The target was an ABC-type transport auxiliary lipoprotein component domain-containing protein from Alphaproteobacteria, possibly a single domain of it. The binder was a nanobody of 113 residues. No experimental measurements were used, and all structures and binding effects here are computational predictions.

Target sequence: MYRFGTDTGTATTLPINAPSVSLRLIEFPEAAQTDRLLGVTGSQAAYIAGARWVTPAPSLYSDSLEAAFANQAQRVRLIGGQEGVRGDQTLDIDVQTFEARYDAPGSVPTVVLTARARLMRDRDILAEQTFTVRQPATENRLETIVEAFETATRDLNSQIVGWTDANATVAPRN

Starting nanobody: QVQLQESGGGLVQPGGSLRLSCAASGTTISTSNMGWYRQAPGKERELVASIYSLGLIIYAESVEGRFTISRDNVKNTLYLQMNSLKPEDTAMYYCRDKTRNSWGQGTQVTVSS

Modelled complex:
């Protein structure tokens, strides 16, 4: 079984008045929301044999994103979904693609991740951006495909952290 | 095998300036979230400046207006220009590739009154 998104860095100390952002439950495509690794060749999808994530991919990804904020953000405090505190804004992540993509059967795949991020206050979209990461595996082999997923996840999370730090605001007093 | 090598630290009088450099190999700093951290004796390590892969720059309040982070993508080098230095800036300064969680070994900055 495999995992991704392990961060072991020093947590960032934030000021008391840092903008706070609540992370909503992250949605995944139906085919990619299990503990199986999705492989795609053209219009055909299959799970990569002999591999499972340690937990379902949405759960594993959500944990990796929370860790990335804790270790990388300079401005925003991310509040996970299990905390009893509501943030000034909500971060809504819709993962649209989470797969190993093959150009032909047996080729070396590229991991493709696509996510749309929205910063929300109540029902208002304050900022929105879609991120795509493409990370080739070094071989068509389970271990290197998993490494490509890990690298791609790191890159995606880093972009979302930076974007959120740029766009998050403190709620106005009005 | 990410390697980060800081240089440019030293002893400086209050009000002085230093420029720190961080030469990187095994990573491309233009596609990583990079940061400068510092740790004074007996204190926790703190993030003082970040430059994100998308180009955004953020500073800690304590250094804003005095410090400038930048990068040279051709030389794959991160910089920290430190102006108007104060005794409280005395610390070991570390370069970090936040995306890959890699640290340099640090360079000492001492601001003596």
């Amino acid at each position: 079984m495999y995992r991704f998104g392990t961060d072991t860095g020093t947590a960032t100390t934030l000021p008391i008045n840092a903008p706070s952002v609540s992370l909503r439950l992250i949605e995944f495509p139906e085919a990619a929301q299990t503990d199986r690794l999705l492989g795609v060749t053209g219009s055909q999808a299959a799970y990569i044999a002999g591999a499972r994530w340690v937990t379902p991919a949405p759960s594993l990804y959500s944990d990796s994103l929370e860790a990335a904020f804790a270790n990388q953000a300079q401005r925003v405090r991310l509040i996970g979904g299990q905390e009893g505190v509501r943030g000034d804004q909500t971060l809504d992540i819709d993962v649209q693609t989470f797969e190993a993509r093959y150009d032909a059967p047996g080729s070396v795949p590229t991991v493709v991740l696509t996510a749309r991020a929205r910063l929300m206050r109540d029902r208002d979209i304050l900022a929105e951006q879609t991120f795509t990461v493409r990370q080739p595996a070094t071989e068509n082999r389970l271990e290197t495909i998993v490494e490509a997923f890990e690298t791609a996840t790191r890159d995606l999370n880093s972009q979302i952290v930076g974007w959120t730090d740029a766009n998050a605001t403190v709620a106005p007093r009005n | 095998q990410v390697q980060l090598q800081e240089s440019g630290g030293g002893l400086v009088q209050p009000g002085g300036s230093l420029r720190l450099s961080c030469a990187a190999s095994g990573t491309t700093i233009s596609t990583s979230n990079m940061g400068w951290y510092r740790q004074a004796p007996g204190k926790e390590r703190e993030l003082v400046a970040s430059i994100y892969s998308l180009g955004l720059i953020i500073y800690a309040e304590s250094v804003e207006g005095r410090f400038t982070i930048s990068r040279d993508n051709v030389k794959n080098t991160l910089y920290l220009q430190m102006n108007s230095l104060k005794p409280e800036d005395t610390a070991m300064y570390y370069c970090r590739d936040k995306t890959r969680n890699s640290w340099g070994q640090g360079t000492q900055v001492t601001v003596s009154s």

The site comprised the target's helix from R154 to N167, the helical N71 and Q72 with the loop that follows through R75, the strand residues Q129 and F131, and a loop near the N-terminus. Numbering runs sequentially along each chain, without an antibody scheme. Each trial was made on the best design so far, called the working design.

Trial 1 combined L54M and I58L in the binder's CDR2. L54 had only grazed the target's F131, Q159 and W163, while I58 rested against Q74, R75 and D165. The mutant showed enhanced predicted binding and became the working design. M54 lightly touched G162 and A166, and L58 kept the partners of isoleucine. The binder's Y52 gained contact with V161 but lost a hydrogen bond to the Q72 backbone, and its N101 lost one to T8. These contacts did not explain the gain, and neither mutation could be credited alone.

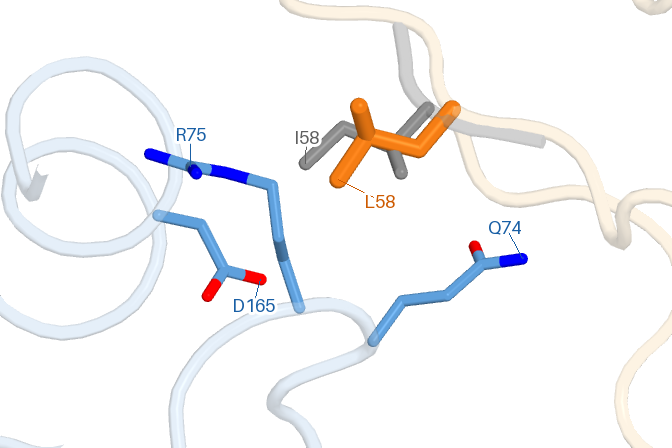
I58L beside the target's Q74, R75 and D165, with the old side chain gray, the new one orange and target residues blue. Only one of the repeated predictions is pictured each time, with dashes for its possible hydrogen bonds; the description keeps to bonds found in a majority of the models.

Trial 2 was Y59I, at a CDR2 tyrosine that only brushed the target's Q74. My read of the prediction was a large loss in affinity. The variant could not be placed reliably on the target. So faint a contact does not account for that, though the tyrosine may have supported the nanobody's own structure.

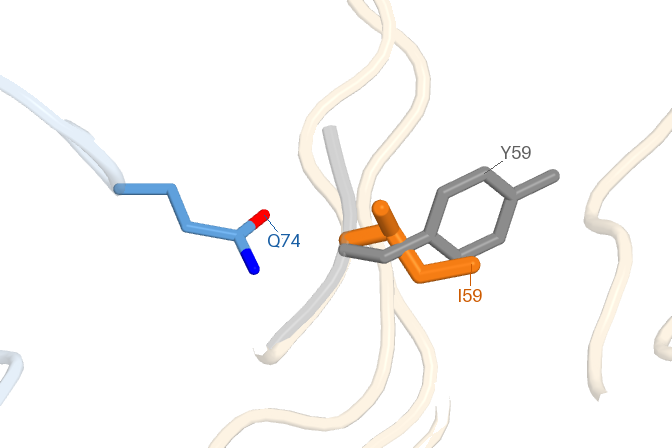
Y59I laid onto the earlier design's pose, with the target's Q74.

Trial 3 was N33S in CDR1. N33 hydrogen-bonded to the target's Q72 and to the backbone of S158, and also lay against S158. Relative to the working design, the mutation greatly weakened the modelled association, leaving no dependable binding arrangement. Serine's short hydroxyl probably could not link the two target segments as the asparagine amide did.

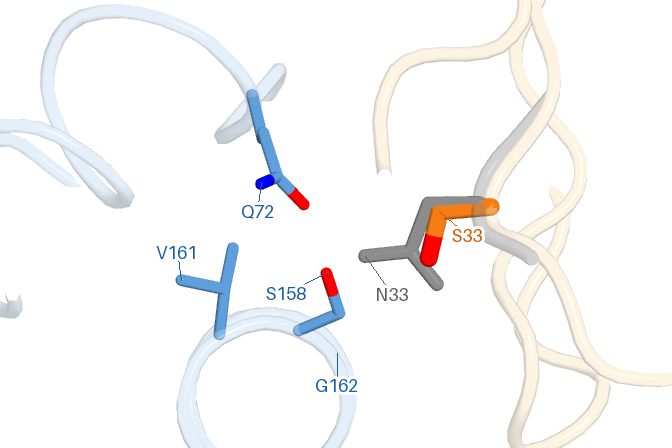
N33S laid onto the earlier design's pose, with the target's Q72, S158, V161 and G162.

Trial 4 paired Y52F in CDR2 with K98R in CDR3. Y52 hydrogen-bonded to the target's D165 and Q74 backbone and lay over V161, G162 and D165. K98 leaned on Q72 and bonded to its backbone. When both mutations were introduced, predicted binding was much weaker, and the complex had no trustworthy geometry. Either the missing hydroxyl or the bulkier arginine tip could have been responsible.

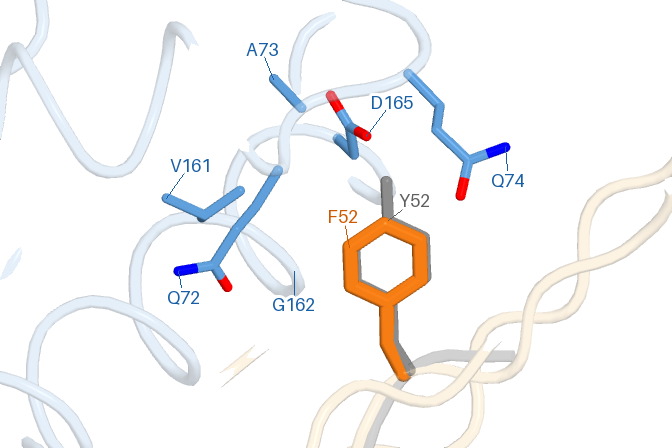
Y52F with the target's Q72, A73, Q74, V161, G162 and D165.

Trial 5, Y52K, changed that same tyrosine, between the target's Q74 and D165, on its own. The mutant's predicted binding was sharply diminished, and its position on the target was uncertain. Lysine could in principle pair with D165, but it probably could not replace a rigid ring that covered the helix while holding a hydroxyl in place.

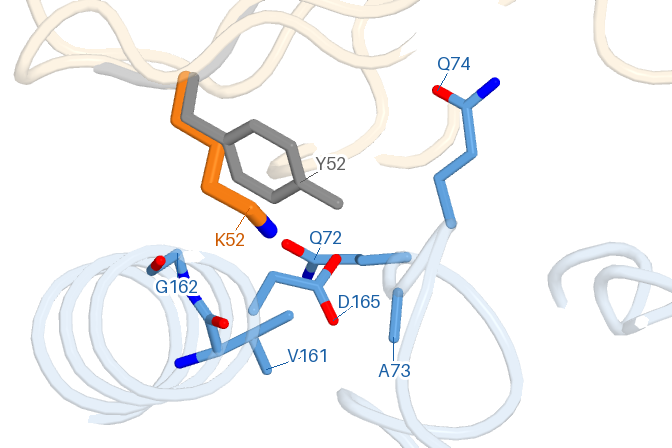
Y52K laid onto the earlier design's pose, with the target's Q72, A73, Q74, V161, G162 and D165.

Trial 6 was Y52P, again replacing the ring that lay over the target's V161, G162 and D165. I read this one as a large drop in predicted affinity, with no credible docking. Proline offers neither the reach nor the hydroxyl of tyrosine, and it may also have distorted the CDR2 backbone.

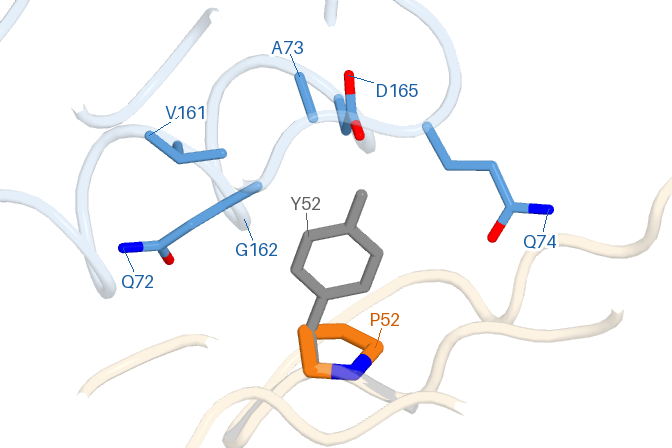
Y52P laid onto the earlier design's pose, with the target's Q72, A73, Q74, V161, G162 and D165.

Trial 7 was R100M in CDR3, where the arginine formed a salt bridge with the target's D155. Compared with the working design, it weakened the computed association. M100 only skimmed T151, and the nanobody shifted. Its N33 traded hydrogen bonds to Q72 and S158 for one to D155, and its S50 lost one to Q74. The binder's Y52 now met S158 and its S53 bonded to Q159, apparently without making up the difference. The charge pair had probably helped hold the nanobody in register along the helix.

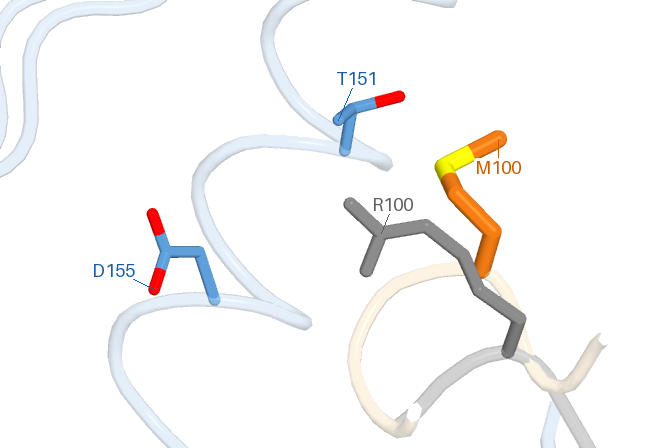
R100M with the target's T151 and D155.

Trial 8 combined S50T and M54Y in CDR2. S50 made side-chain and backbone hydrogen bonds with the target's Q74, and M54 lightly touched G162 and A166. With the pair introduced, modelled binding was greatly weakened. Y54 bonded to the G162 backbone and settled against G162, W163 and A166, but T50 lost the backbone bond to Q74 while keeping the other. The binder's L58 also left D165, and its R96 lost a bond to the N71 backbone. New contacts on the helix may have come at the expense of the neighboring segment, though the two mutations were not separated.

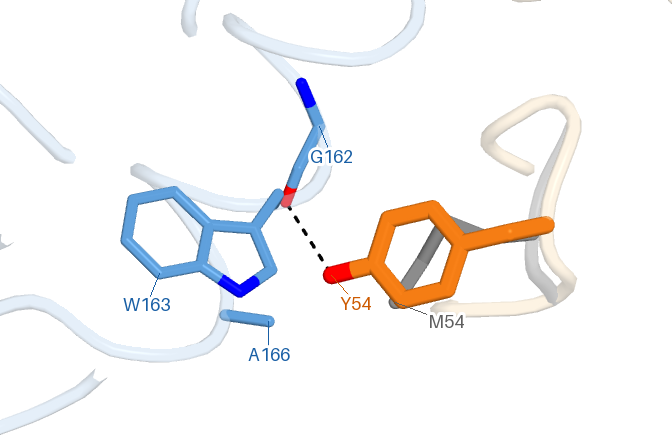
M54Y with the target's G162, W163 and A166.

Trial 9 was L56M, at a CDR2 leucine resting on the target's D165 and A166. The mutant had greatly diminished predicted binding and no reliable placement. Methionine is also hydrophobic, so its greater flexibility may have mattered, but the contacts did not explain a loss this large.

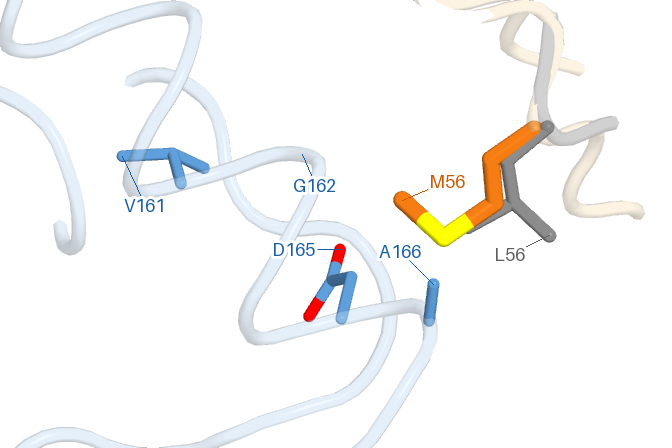
L56M laid onto the earlier design's pose, with the target's V161, G162, D165 and A166.

Trial 10, N33G, removed the CDR1 side chain that linked the target's Q72 and S158. My reading of the model was a severe loss in affinity, with the binding geometry unresolved. As with serine, the likely cause was the missing amide, and glycine may have loosened the loop as well.

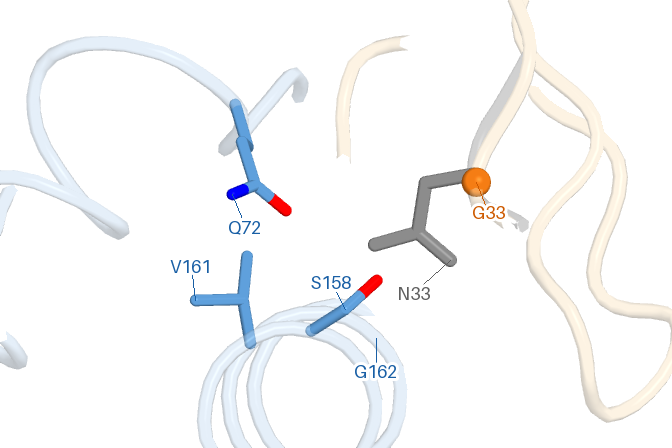
N33G with the target's Q72, S158, V161 and G162.

Trial 11 was L56Y, returning to the leucine against the target's D165 and A166. Relative to the working design, it strengthened the predicted association, and it was carried forward. Y56 lay across G162, W163 and A166. Elsewhere the binder's M54 settled against F131, its L47 backbone bonded to Q74 and its E44 bonded to T13, while Y52 lost contact with V161. Glycine and alanine leave a low, open patch on a helix, which a broad ring probably covered better than leucine while also reaching W163.

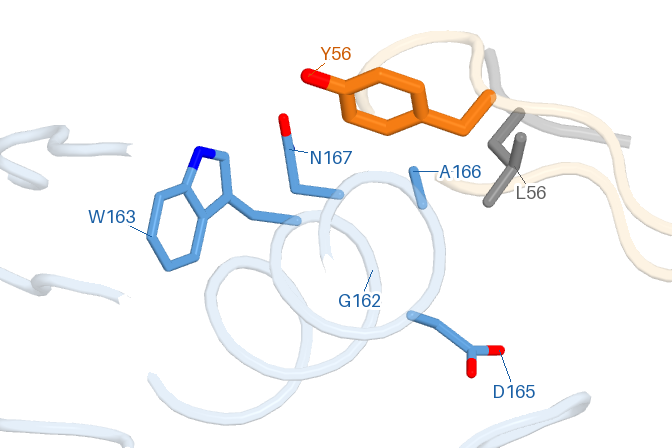
L56Y with the target's G162, W163, D165, A166 and N167.

Trial 12 was L58N, at the CDR2 leucine lying against the target's Q74, R75 and D165. When it was introduced, computed binding fell steeply, and no convincing complex emerged. Although these target residues are polar, their side chains have nonpolar stems, which probably suited a hydrocarbon neighbor better than an amide.

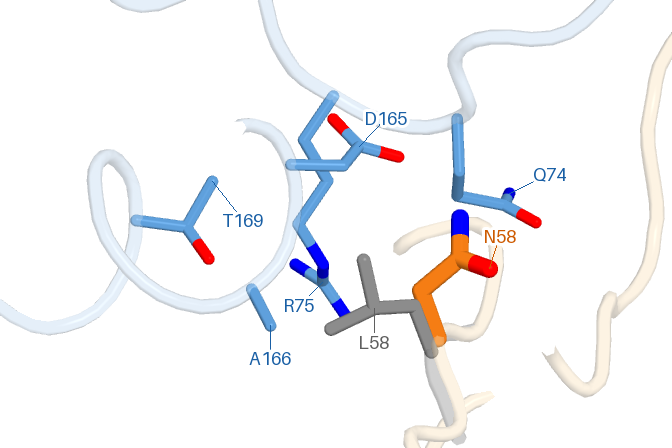
L58N laid onto the earlier design's pose, with the target's Q74, R75, D165, A166 and T169.

Trial 13, Y56K, replaced the ring covering the target's G162, W163 and A166. The mutant's predicted binding was diminished. Of those partners K56 kept only A166. The binder's M54 lost F131 and its L47 lost the backbone bond to Q74, although its N101 gained a bond to the T8 backbone. A narrow, flexible chain seemed to cover this patch poorly, in keeping with the methionine result.

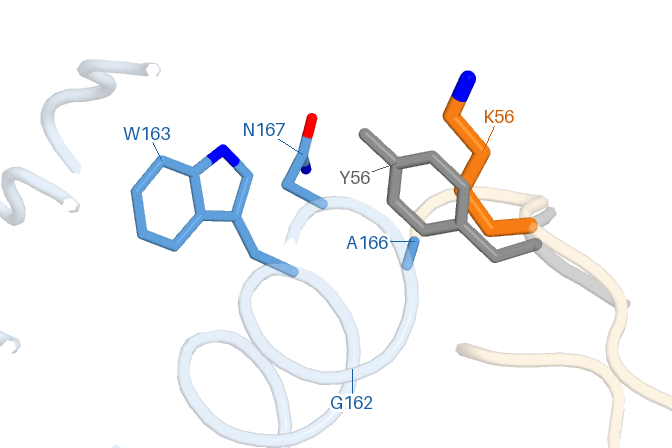
Y56K with the target's G162, W163, A166 and N167.

Trial 14 was N33D, at the asparagine bonded to the target's Q72 and S158 backbone. I took the prediction as a large loss in affinity, with no well-defined fit to the target. Aspartate has nearly the same shape but is charged and cannot donate a side-chain hydrogen bond. Together with the serine and glycine results, this suggested that the position needed the neutral amide itself.

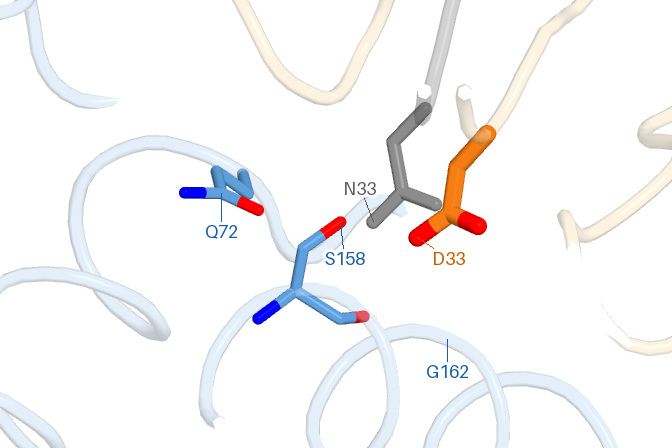
N33D with the target's Q72, S158 and G162.

Trial 15 was M54G, at the CDR2 methionine that by now lay against the target's F131 and Q159. Against the working design, it greatly weakened the modelled association. G54 made no lasting contact, and the nanobody shifted. Its E44 lost the bond to T13, and its L47 lost both contact with T12 and the backbone bond to Q74. The methionine had probably steadied this edge of the interface, although glycine's added flexibility could also have contributed.

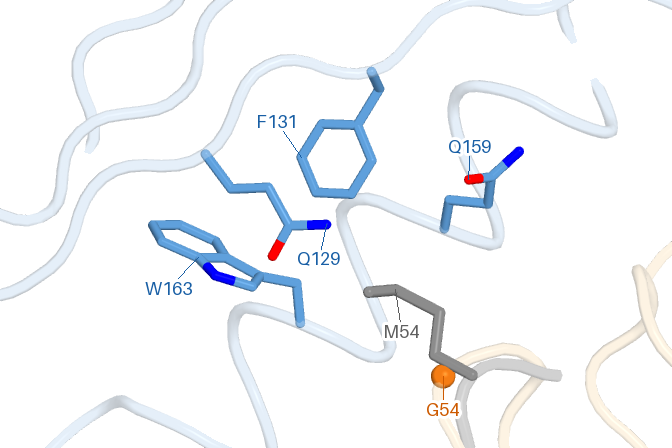
M54G with the target's Q129, F131, Q159 and W163.

Trial 16 combined R100S and N101D in CDR3. R100 held the salt bridge to the target's D155, and N101 only grazed D7 and G9. With both introduced, predicted binding was far weaker. S100 had no stable partner, and D101 rested on G9. The binder's E44 and L47 lost the same contacts as in the previous trial. Losing the salt bridge fit the R100M result, but a new negative charge near the target's D7 may also have hurt.

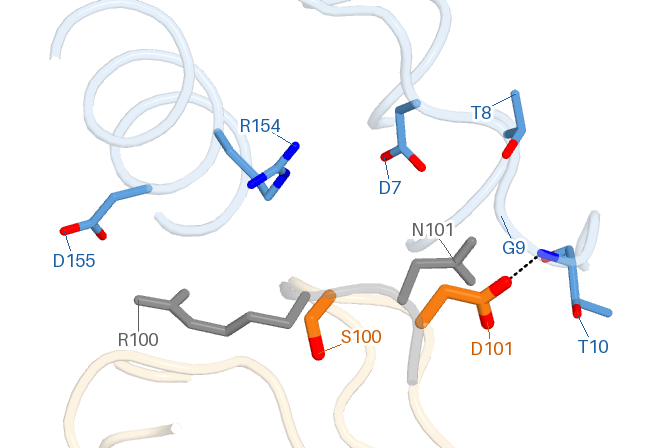
R100S and N101D with the target's D7, T8, G9, T10, R154 and D155.

Trial 17 was L58I, restoring the starting residue where leucine lay against the target's Q74, R75 and D165. The mutant showed enhanced predicted binding and became the working design. I58 touched the same residues, so the contacts did not explain the gain; its branching near the backbone may have given a steadier fit. This hinted that L54M had supplied the gain in trial 1, although position 56 had changed in between.

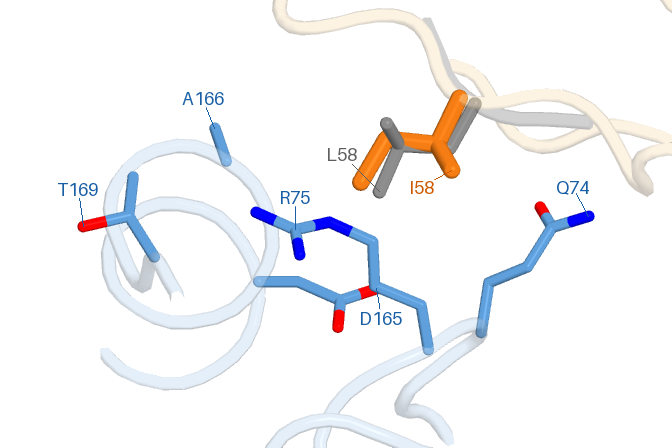
L58I with the target's Q74, R75, D165, A166 and T169.

The design from trial 17 was the best overall. It differed from the start only by L54M and L56Y, and it was predicted to bind far better, with a confidently modelled interface.

Final nanobody: QVQLQESGGGLVQPGGSLRLSCAASGTTISTSNMGWYRQAPGKERELVASIYSMGYIIYAESVEGRFTISRDNVKNTLYLQMNSLKPEDTAMYYCRDKTRNSWGQGTQVTVSS

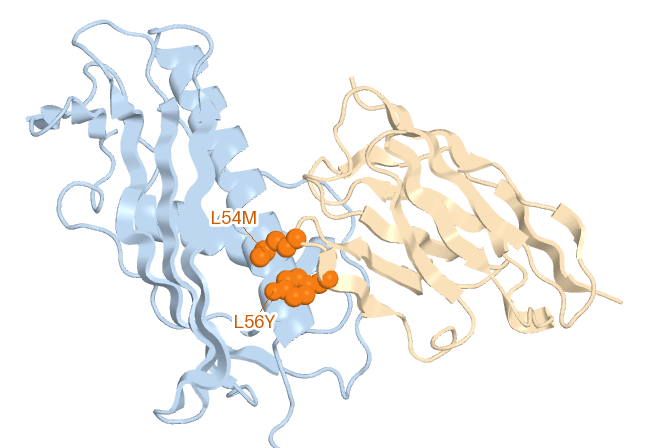
The final complex, with the target pale blue, the binder pale orange and the side chains that differ from the start as orange spheres.

For this target, the predictions favored a binder that held both the R154 to N167 helix and the N71 to R75 segment. Those were bridged by a neutral amide at binder position 33, between Q72 and S158, and by a tyrosine at 52, between Q74 and D165. Around them, the preferred residues were methionine at 54 against F131 and Q159, tyrosine at 56 over G162, W163 and A166, isoleucine at 58 against Q74, R75 and D165, and arginine at 100 opposite D155. The final model also used hydrogen bonds from the binder's L47, V48 and S50 to Q74, from R96 to N71, from K98 to Q72 and from T99 to S158, though none of these positions was tested alone.

The predictions argued against shortening or charging position 33, replacing the ring at 52, or stripping the side chain from 54. They also disfavored flexible chains at 56, a polar amide at 58 and loss of the positive charge at 100, and they favored keeping Y59 despite its slight contact with the target.